The target is a DUF4116 domain-containing protein from Peptostreptococcaceae.

Target sequence, possibly a single domain of the protein: VLFRSICKESVKQDGLALKYVKTQTPDICLIAVKQNGNALKNVNEQTIEICIEAVNKNASALAFVKNQTKEICLKAVRREIG

Starting minibinder sequence: MENEEEFIKIAKEFILGKLEDQDDKPLRQLINFLEEEIEEGEYDEDISEEELKKLISRAKKILKKRNR

Computed backbone of the complex, before any changes:
Amino acid sequence: VLFRSICKESVKQDGLALKYVKTQTPDICLIAVKQNGNALKNVNEQTIEICIEAVNKNASALAFVKNQTKEICLKAVRREIG
Amino acid sequence: MENEEEFIKIAKEFILGKLEDQDDKPLRQLINFLEEEIEEGEYDEDISEEELKKLISRAKKILKKRNR
């Protein structure tokens, strides 16, 4: 619990700190990509929700999406244009 | 399926934007694709025809501002 709280705080301050997190839970990954969409490159298990949040934060995070679906790409386009 | 793959390709080229001195080409390709989606009635459940039209209008406005 304590180590998880330290990881969450570190990732809240710098989403790229996710690369040092050994046990990545979905909530830690979401915190990271919400702080910095490019943290997606350090996410081990990319769910659709995590990918969408990443591209919503930074459209350029699309470069790090492993399974590029129409929905994720459309979200990135909406973010960039809109 | 094949339309999905084509859209993914076009979106990637637009978003990642490192097409040298040809910045307008990905935006034009995106506009053409979205207009074709409207004409064929192939809407995503997450976006309505009206929202697609707004997106196209916005993209064309960006293209006009870049007008060479």

All structures and binding effects described here are predicted by computation, and none is measured.

What happens when the starting binder, our first template, takes E4S and I8L in helix 1?

Result: The pair is predicted to destabilize the complex, so the template stays. In it, binder E4 hydrogen-bonds to the backbone of target K70, and binder I8 nestles against target Q68, T69, K70 and C73. The candidate cannot be placed reliably on the target, so its contacts are unknown and neither edit can be singled out.

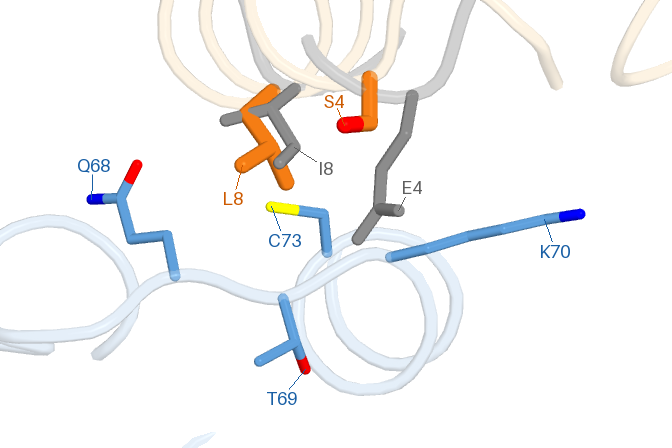
E4S and I8L beside target Q68, T69, K70 and C73, with old side chains in gray, new ones in orange and target residues in blue. The close-ups each come from a single predicted structure, whose polar contacts are dashed; a bond that most other predictions lack is treated as absent in the text.

What do K12N and I15V, both in helix 1, do to the complex?

Result: They are predicted to stabilize it, and this candidate becomes the template. Binder N12 keeps the hydrogen bond to target Q68, while V15 still meets target A59, L62, A76 and V77 but no longer E80. Binder F14 and L16 gain contacts with target V77 and S60, respectively, and binder E37 forms a salt bridge with target K70. The shorter side chains may let the helix settle more snugly.

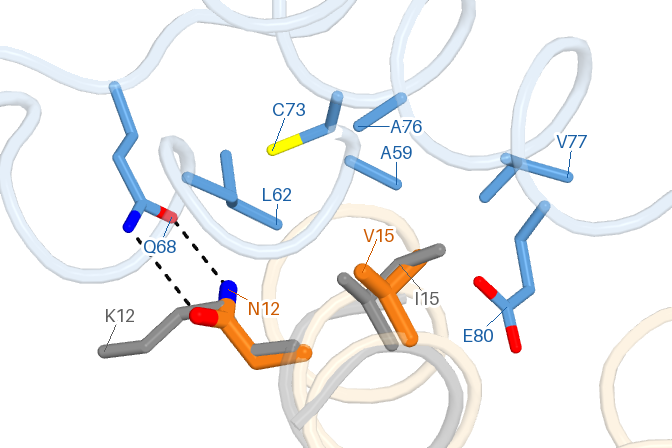
K12N and I15V with target A59, L62, Q68, C73, A76, V77 and E80.

How does the binder fare with I47M, in the loop before helix 3, and K54R, within that helix?

Result: The edits are predicted to stabilize the complex and are carried forward. Methionine keeps isoleucine's contact with target L74, and arginine grazes target G82 where lysine had no lasting partner. Binder R58 loses a hydrogen bond to the backbone of target G82, and binder I62 leaves target I81. These contacts do not readily explain the gain.

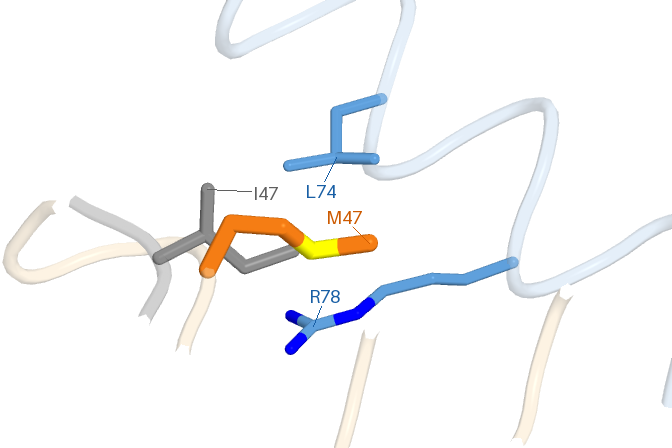
I47M next to target L74 and R78.

What is the effect of E4D alone?

Result: Predicted stability is about the same, and the template stands. The shorter aspartate still rests against target K70 but drops the hydrogen bond to its backbone, which suggests that this bond is dispensable.

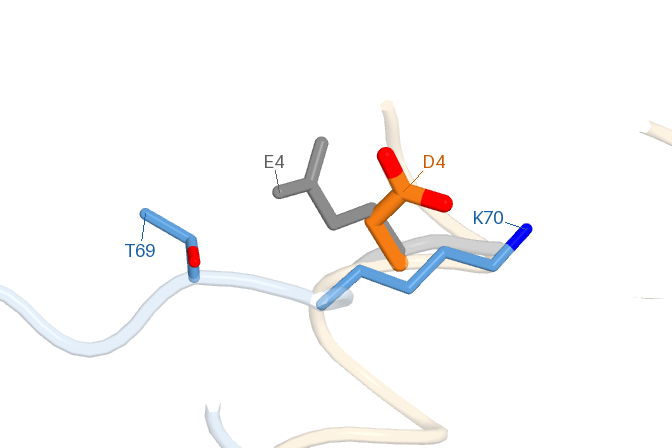
E4D near target T69 and K70.

What follows from L30M in helix 2 together with R58Y in helix 3?

Result: A large destabilization is predicted, and both edits are dropped. Binder L30 sits against target V77, whereas methionine only brushes it. Tyrosine stays on target I81 but lacks arginine's hydrogen bond to that residue's backbone, and binder L16 loses target L62. Loosening at several points may add up.

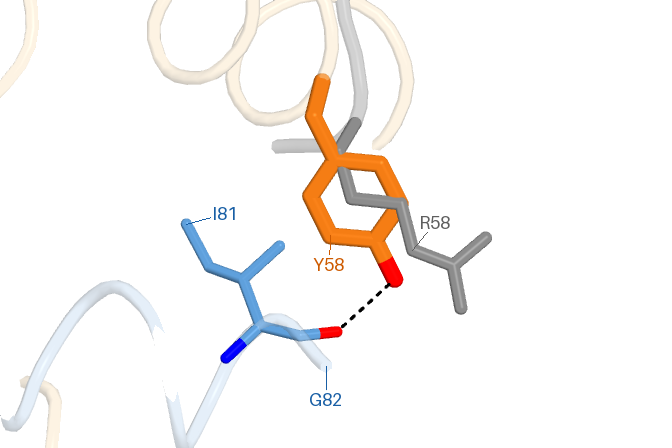
R58Y beside target I81 and G82.

How do M1P at the N-terminus, V15I, L16R and M47I act together?

Result: They are predicted to destabilize the complex and are not kept. Binder position 1 has no lasting contact either way, I15 trades target V77 for E80, and I47 still meets target L74. Binder R16 gives up leucine's contacts with target S60, L62 and A63. Two edits undo earlier accepted ones, which may matter, but no single cause is isolated.

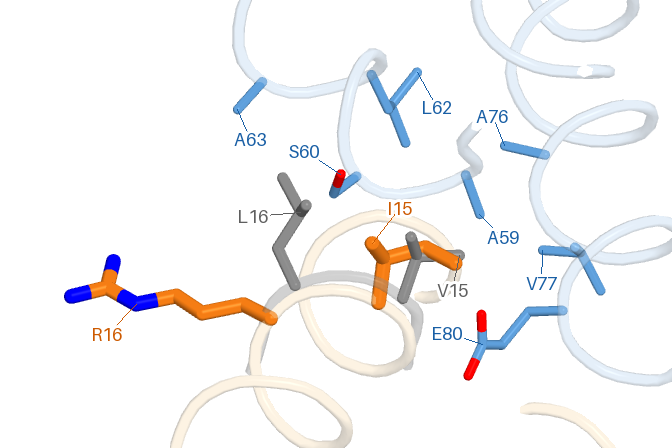
V15I and L16R with target A59, S60, L62, A63, A76, V77 and E80.

What if E4D is paired with L16K, further along helix 1?

Result: The prediction shows little change in stability, so the template remains. Binder D4 swaps the backbone hydrogen bond to target K70 for a salt bridge, while K16 lets go of target S60, L62 and A63. Binder N12 picks up target L62, and binder V15 loses target V77. Since E4D alone is also neutral, leucine's contacts at position 16 seem to contribute little.

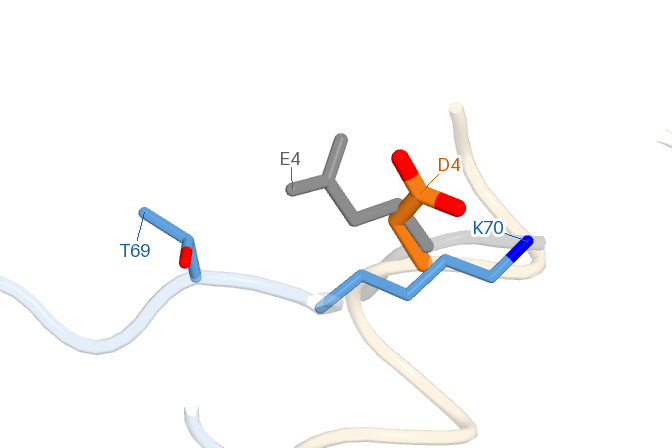
E4D alongside target T69 and K70.

What comes of A11I and F14V in helix 1, with E51A and R54W in helix 3?

Result: The set is predicted to destabilize the complex strongly and is discarded. In the template, binder A11 faces target C73, F14 covers target V77, E80 and I81, E51 forms a salt bridge with target R78, and R54 skims target G82. No dependable binding arrangement emerges for the candidate. Crowding at position 11 and lost aromatic surface at 14 are plausible causes.

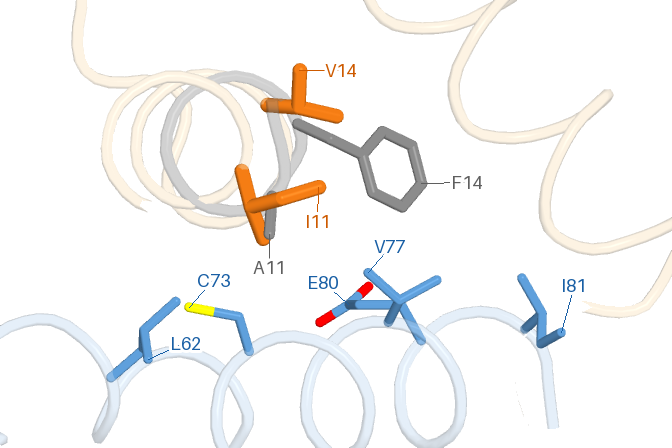
A11I and F14V among target L62, C73, V77, E80 and I81.

How does the complex respond to two phenylalanines, I8F and L30F?

Result: It is predicted to be greatly destabilized, and the template is retained. Binder I8 normally lies against target Q68, T69 and C73, and L30 against target V77. The candidate's placement is uncertain, but a rigid ring may be too bulky for one or both sites.

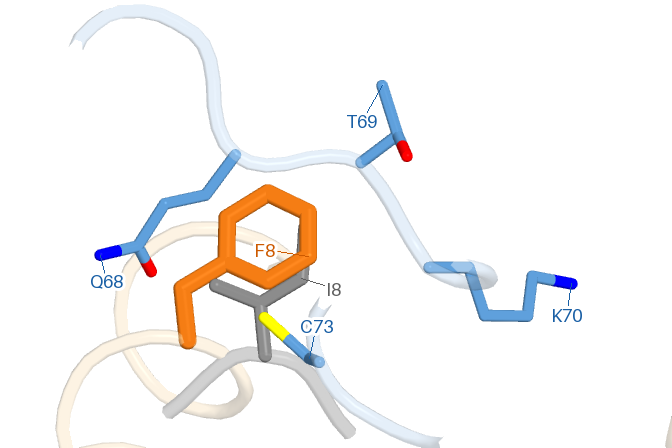
I8F near target Q68, T69, K70 and C73.

What does the single edit L55M do in helix 3?

Result: It is predicted to stabilize the complex and joins the template. Methionine keeps leucine's contacts with target R78 and I81 and also reaches V77, so its longer, flexible chain probably fits this largely nonpolar surface better. Binder V15 gains target E80 and binder F33 gains target K70, although the salt bridge from binder E51 to target R78 goes. Binder D44 replaces D46 as the negative charge near target E71.

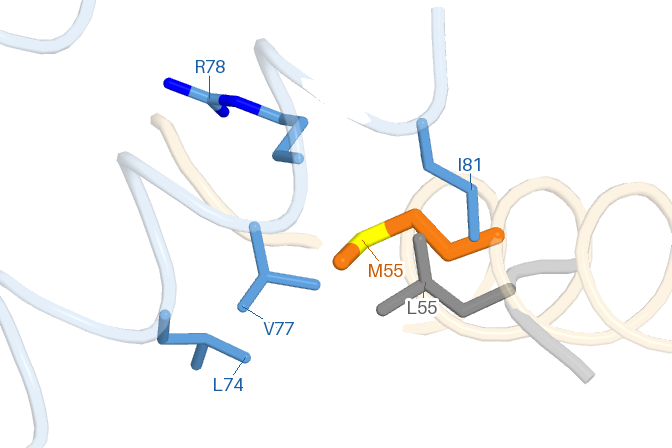
L55M with target L74, V77, R78 and I81.

Where do F14Y and R58L take the design?

Result: Together they are predicted to destabilize the complex, so neither is adopted. Binder Y14 retains target V77 and E80 but loses I81, which binder position 58 still contacts. Salt bridges appear from binder K18 and E51 to target E80 and R78, respectively, while binder F33 and E37 both leave target K70. The new charge pairs apparently fail to offset the losses.

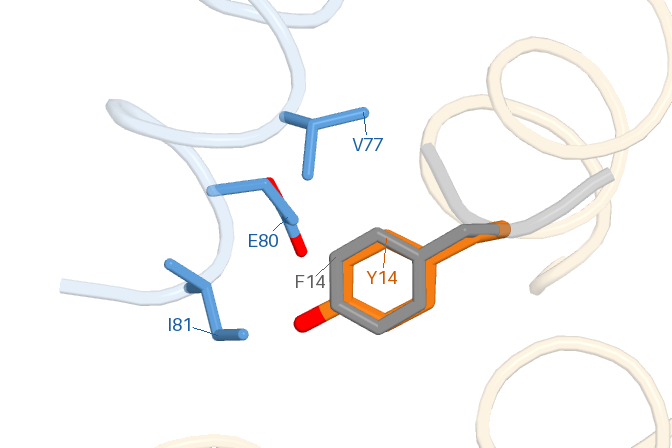
F14Y beside target V77, E80 and I81.

What happens with D24I in helix 2?

Result: The edit is predicted to leave stability essentially unchanged and is not kept. Neither aspartate nor isoleucine makes lasting contact with the target, which probably explains why so large a chemical change matters so little.

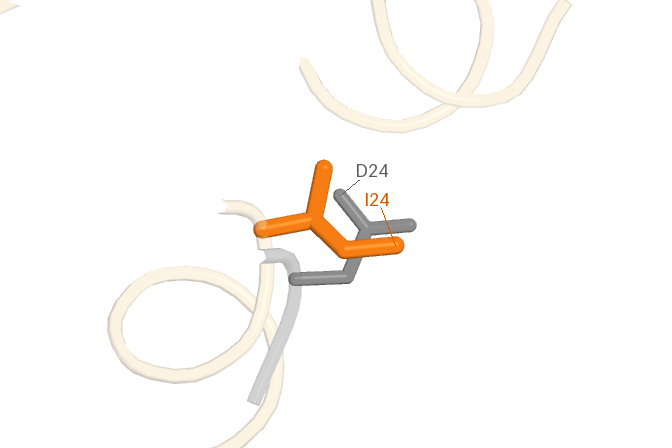
D24I, with no target residue close enough to be drawn.

How does a candidate carrying I8V, A11V, E51F and R58P fare?

Result: Severe destabilization is predicted, leaving the template in place. There, binder I8 and A11 both touch target C73, E51 touches target R78, and R58 touches target I81. The candidate's own contacts cannot be assigned with confidence. Proline may disrupt helix 3, and valine may crowd position 11, but these effects are not separated.

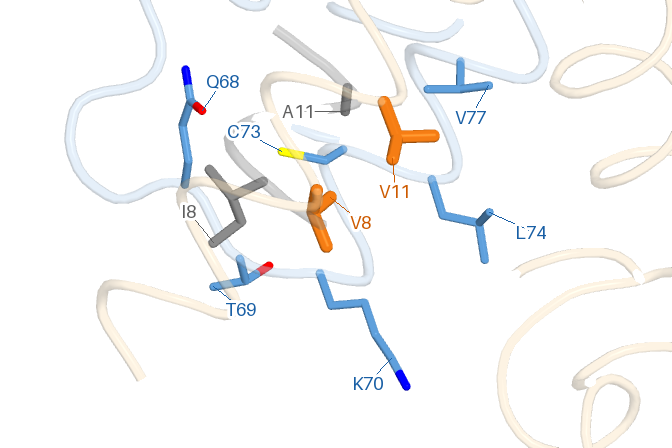
I8V and A11V laid onto the template's pose, with target Q68, T69, K70, C73, L74 and V77.

What is the effect of F7L in helix 1 with K18G in the following loop?

Result: The pair is predicted to destabilize the complex and is set aside. Leucine meets the same target residues as phenylalanine, K70, C73 and L74, though perhaps less fully, and binder position 18 has no lasting contact either way. Binder D46 loses its salt bridge and backbone hydrogen bond to target R78, and binder M47 loses target K75. A restored salt bridge from binder E51 to target R78 seems not to compensate.

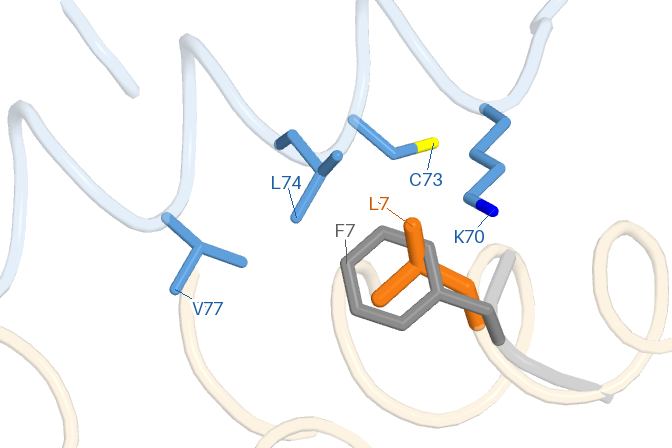
F7L with target K70, C73, L74 and V77.

What do N12F and R58K bring about?

Result: These edits are predicted to destabilize the complex sharply, and the template holds. Binder N12 offers target Q68 a hydrogen bond that a phenylalanine side chain cannot make, while binder R58 leans on target I81. Losing that polar link may contribute, though the candidate has no trustworthy bound structure to confirm it.

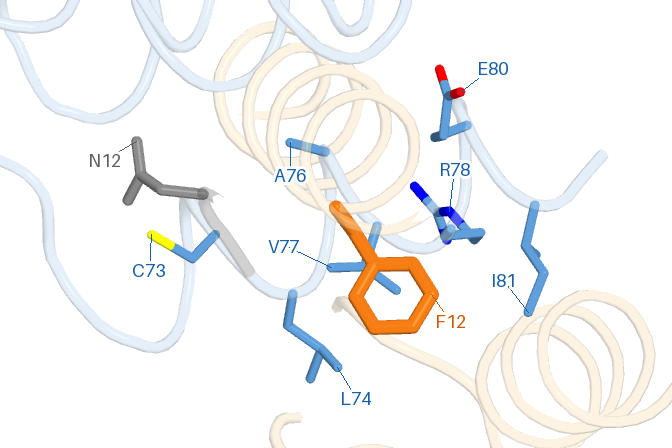
N12F laid onto the template's pose, with target C73, L74, A76, V77, R78, E80 and I81.

What does F14K do on its own?

Result: It is predicted to destabilize the complex greatly and is rejected. The ring of binder F14 spans target V77, E80 and I81, and with lysine the binder finds no convincing placement. Although lysine could in principle pair with target E80, this site appears to need a broad hydrophobic side chain.

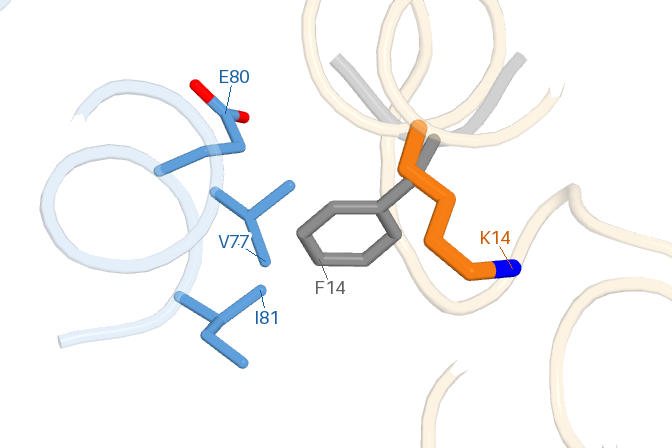
F14K near target V77, E80 and I81.

What if F7L is combined with E36N in helix 2?

Result: The complex is predicted to be heavily destabilized, so the template is unchanged. Binder F7 lies across target K70, C73 and L74, whereas binder E36 has no regular target partner. The candidate's contacts are unresolved. Both candidates with F7L lose ground, which points to a role for the ring but does not explain the larger drop here.

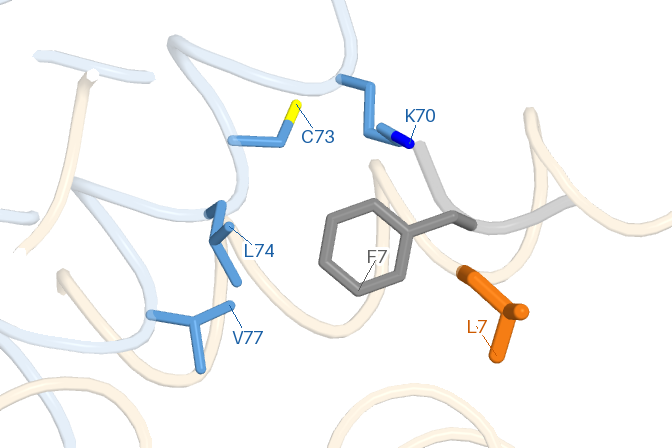
F7L laid onto the template's pose, with target K70, C73, L74 and V77.

How do E4D, I10V and L16K in helix 1 work with K18G in the loop?

Result: The combination is predicted to stabilize the complex and becomes the template. Binder D4 stays on target K70 without the backbone hydrogen bond, position 10 remains out of contact, K16 releases target A63, and G18 lightly meets target E80. Binder N12 gains target L62, while V15 loses target V77 and E80 and binder F33 loses target K70. The contacts do not account for the gain, and no one edit can claim it.

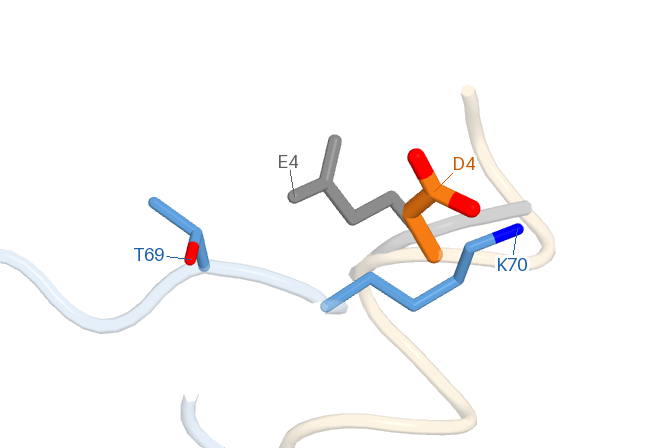
E4D next to target T69 and K70.

The best design overall carries E4D, I10V, K12N, I15V, L16K, K18G, I47M, K54R and L55M. It is predicted to form a far more stable complex than the starting binder, with a confidently modelled interface.

Final sequence: MENDEEFIKVANEFVKGGLEDQDDKPLRQLINFLEEEIEEGEYDEDMSEEELKRMISRAKKILKKRNR

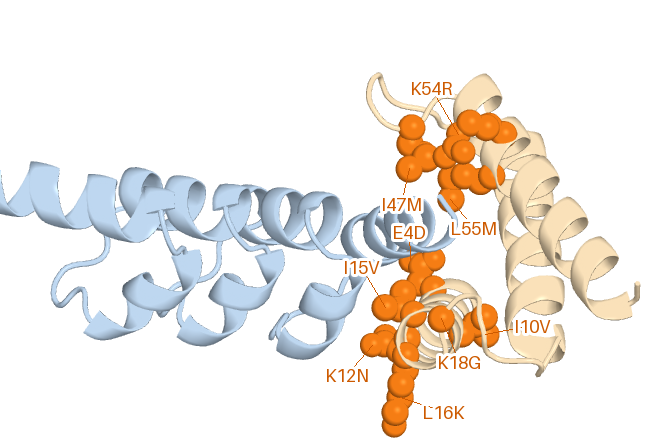
The whole final complex, with the target in pale blue, the binder in pale orange and side chains that differ from the start as orange spheres.

The predictions favor a binder that covers target C73, L74, V77 and I81 with well-fitted hydrophobic side chains. On binder helix 1, that means phenylalanine at 14 and probably at 7, with isoleucine at 8, a small alanine at 11, and valine at 15 facing target A59, L62 and A76. Binder L30, M47 and M55 complete the surface. Single edits support F14 and M55, while the other preferences are inferred from combined edits.

Around this core, the favored design places polar partners: binder N12 for target Q68, acidic E37 for target K70, acidic D46 for target K75 and R78, and binder R54 and R58 for the target backbone at G82 and I81. Binder position 4 accepts either acidic residue, 16 tolerates lysine, and 24 tolerates isoleucine.

The predictions argue most directly against lysine at binder position 14. They also disfavor every candidate that shrinks F7, enlarges A11, puts a ring at 12, or replaces I8, L30 or R58, although each of those changes comes with other edits. Extra salt bridges are not expected to make up reliably for a poorer hydrophobic fit.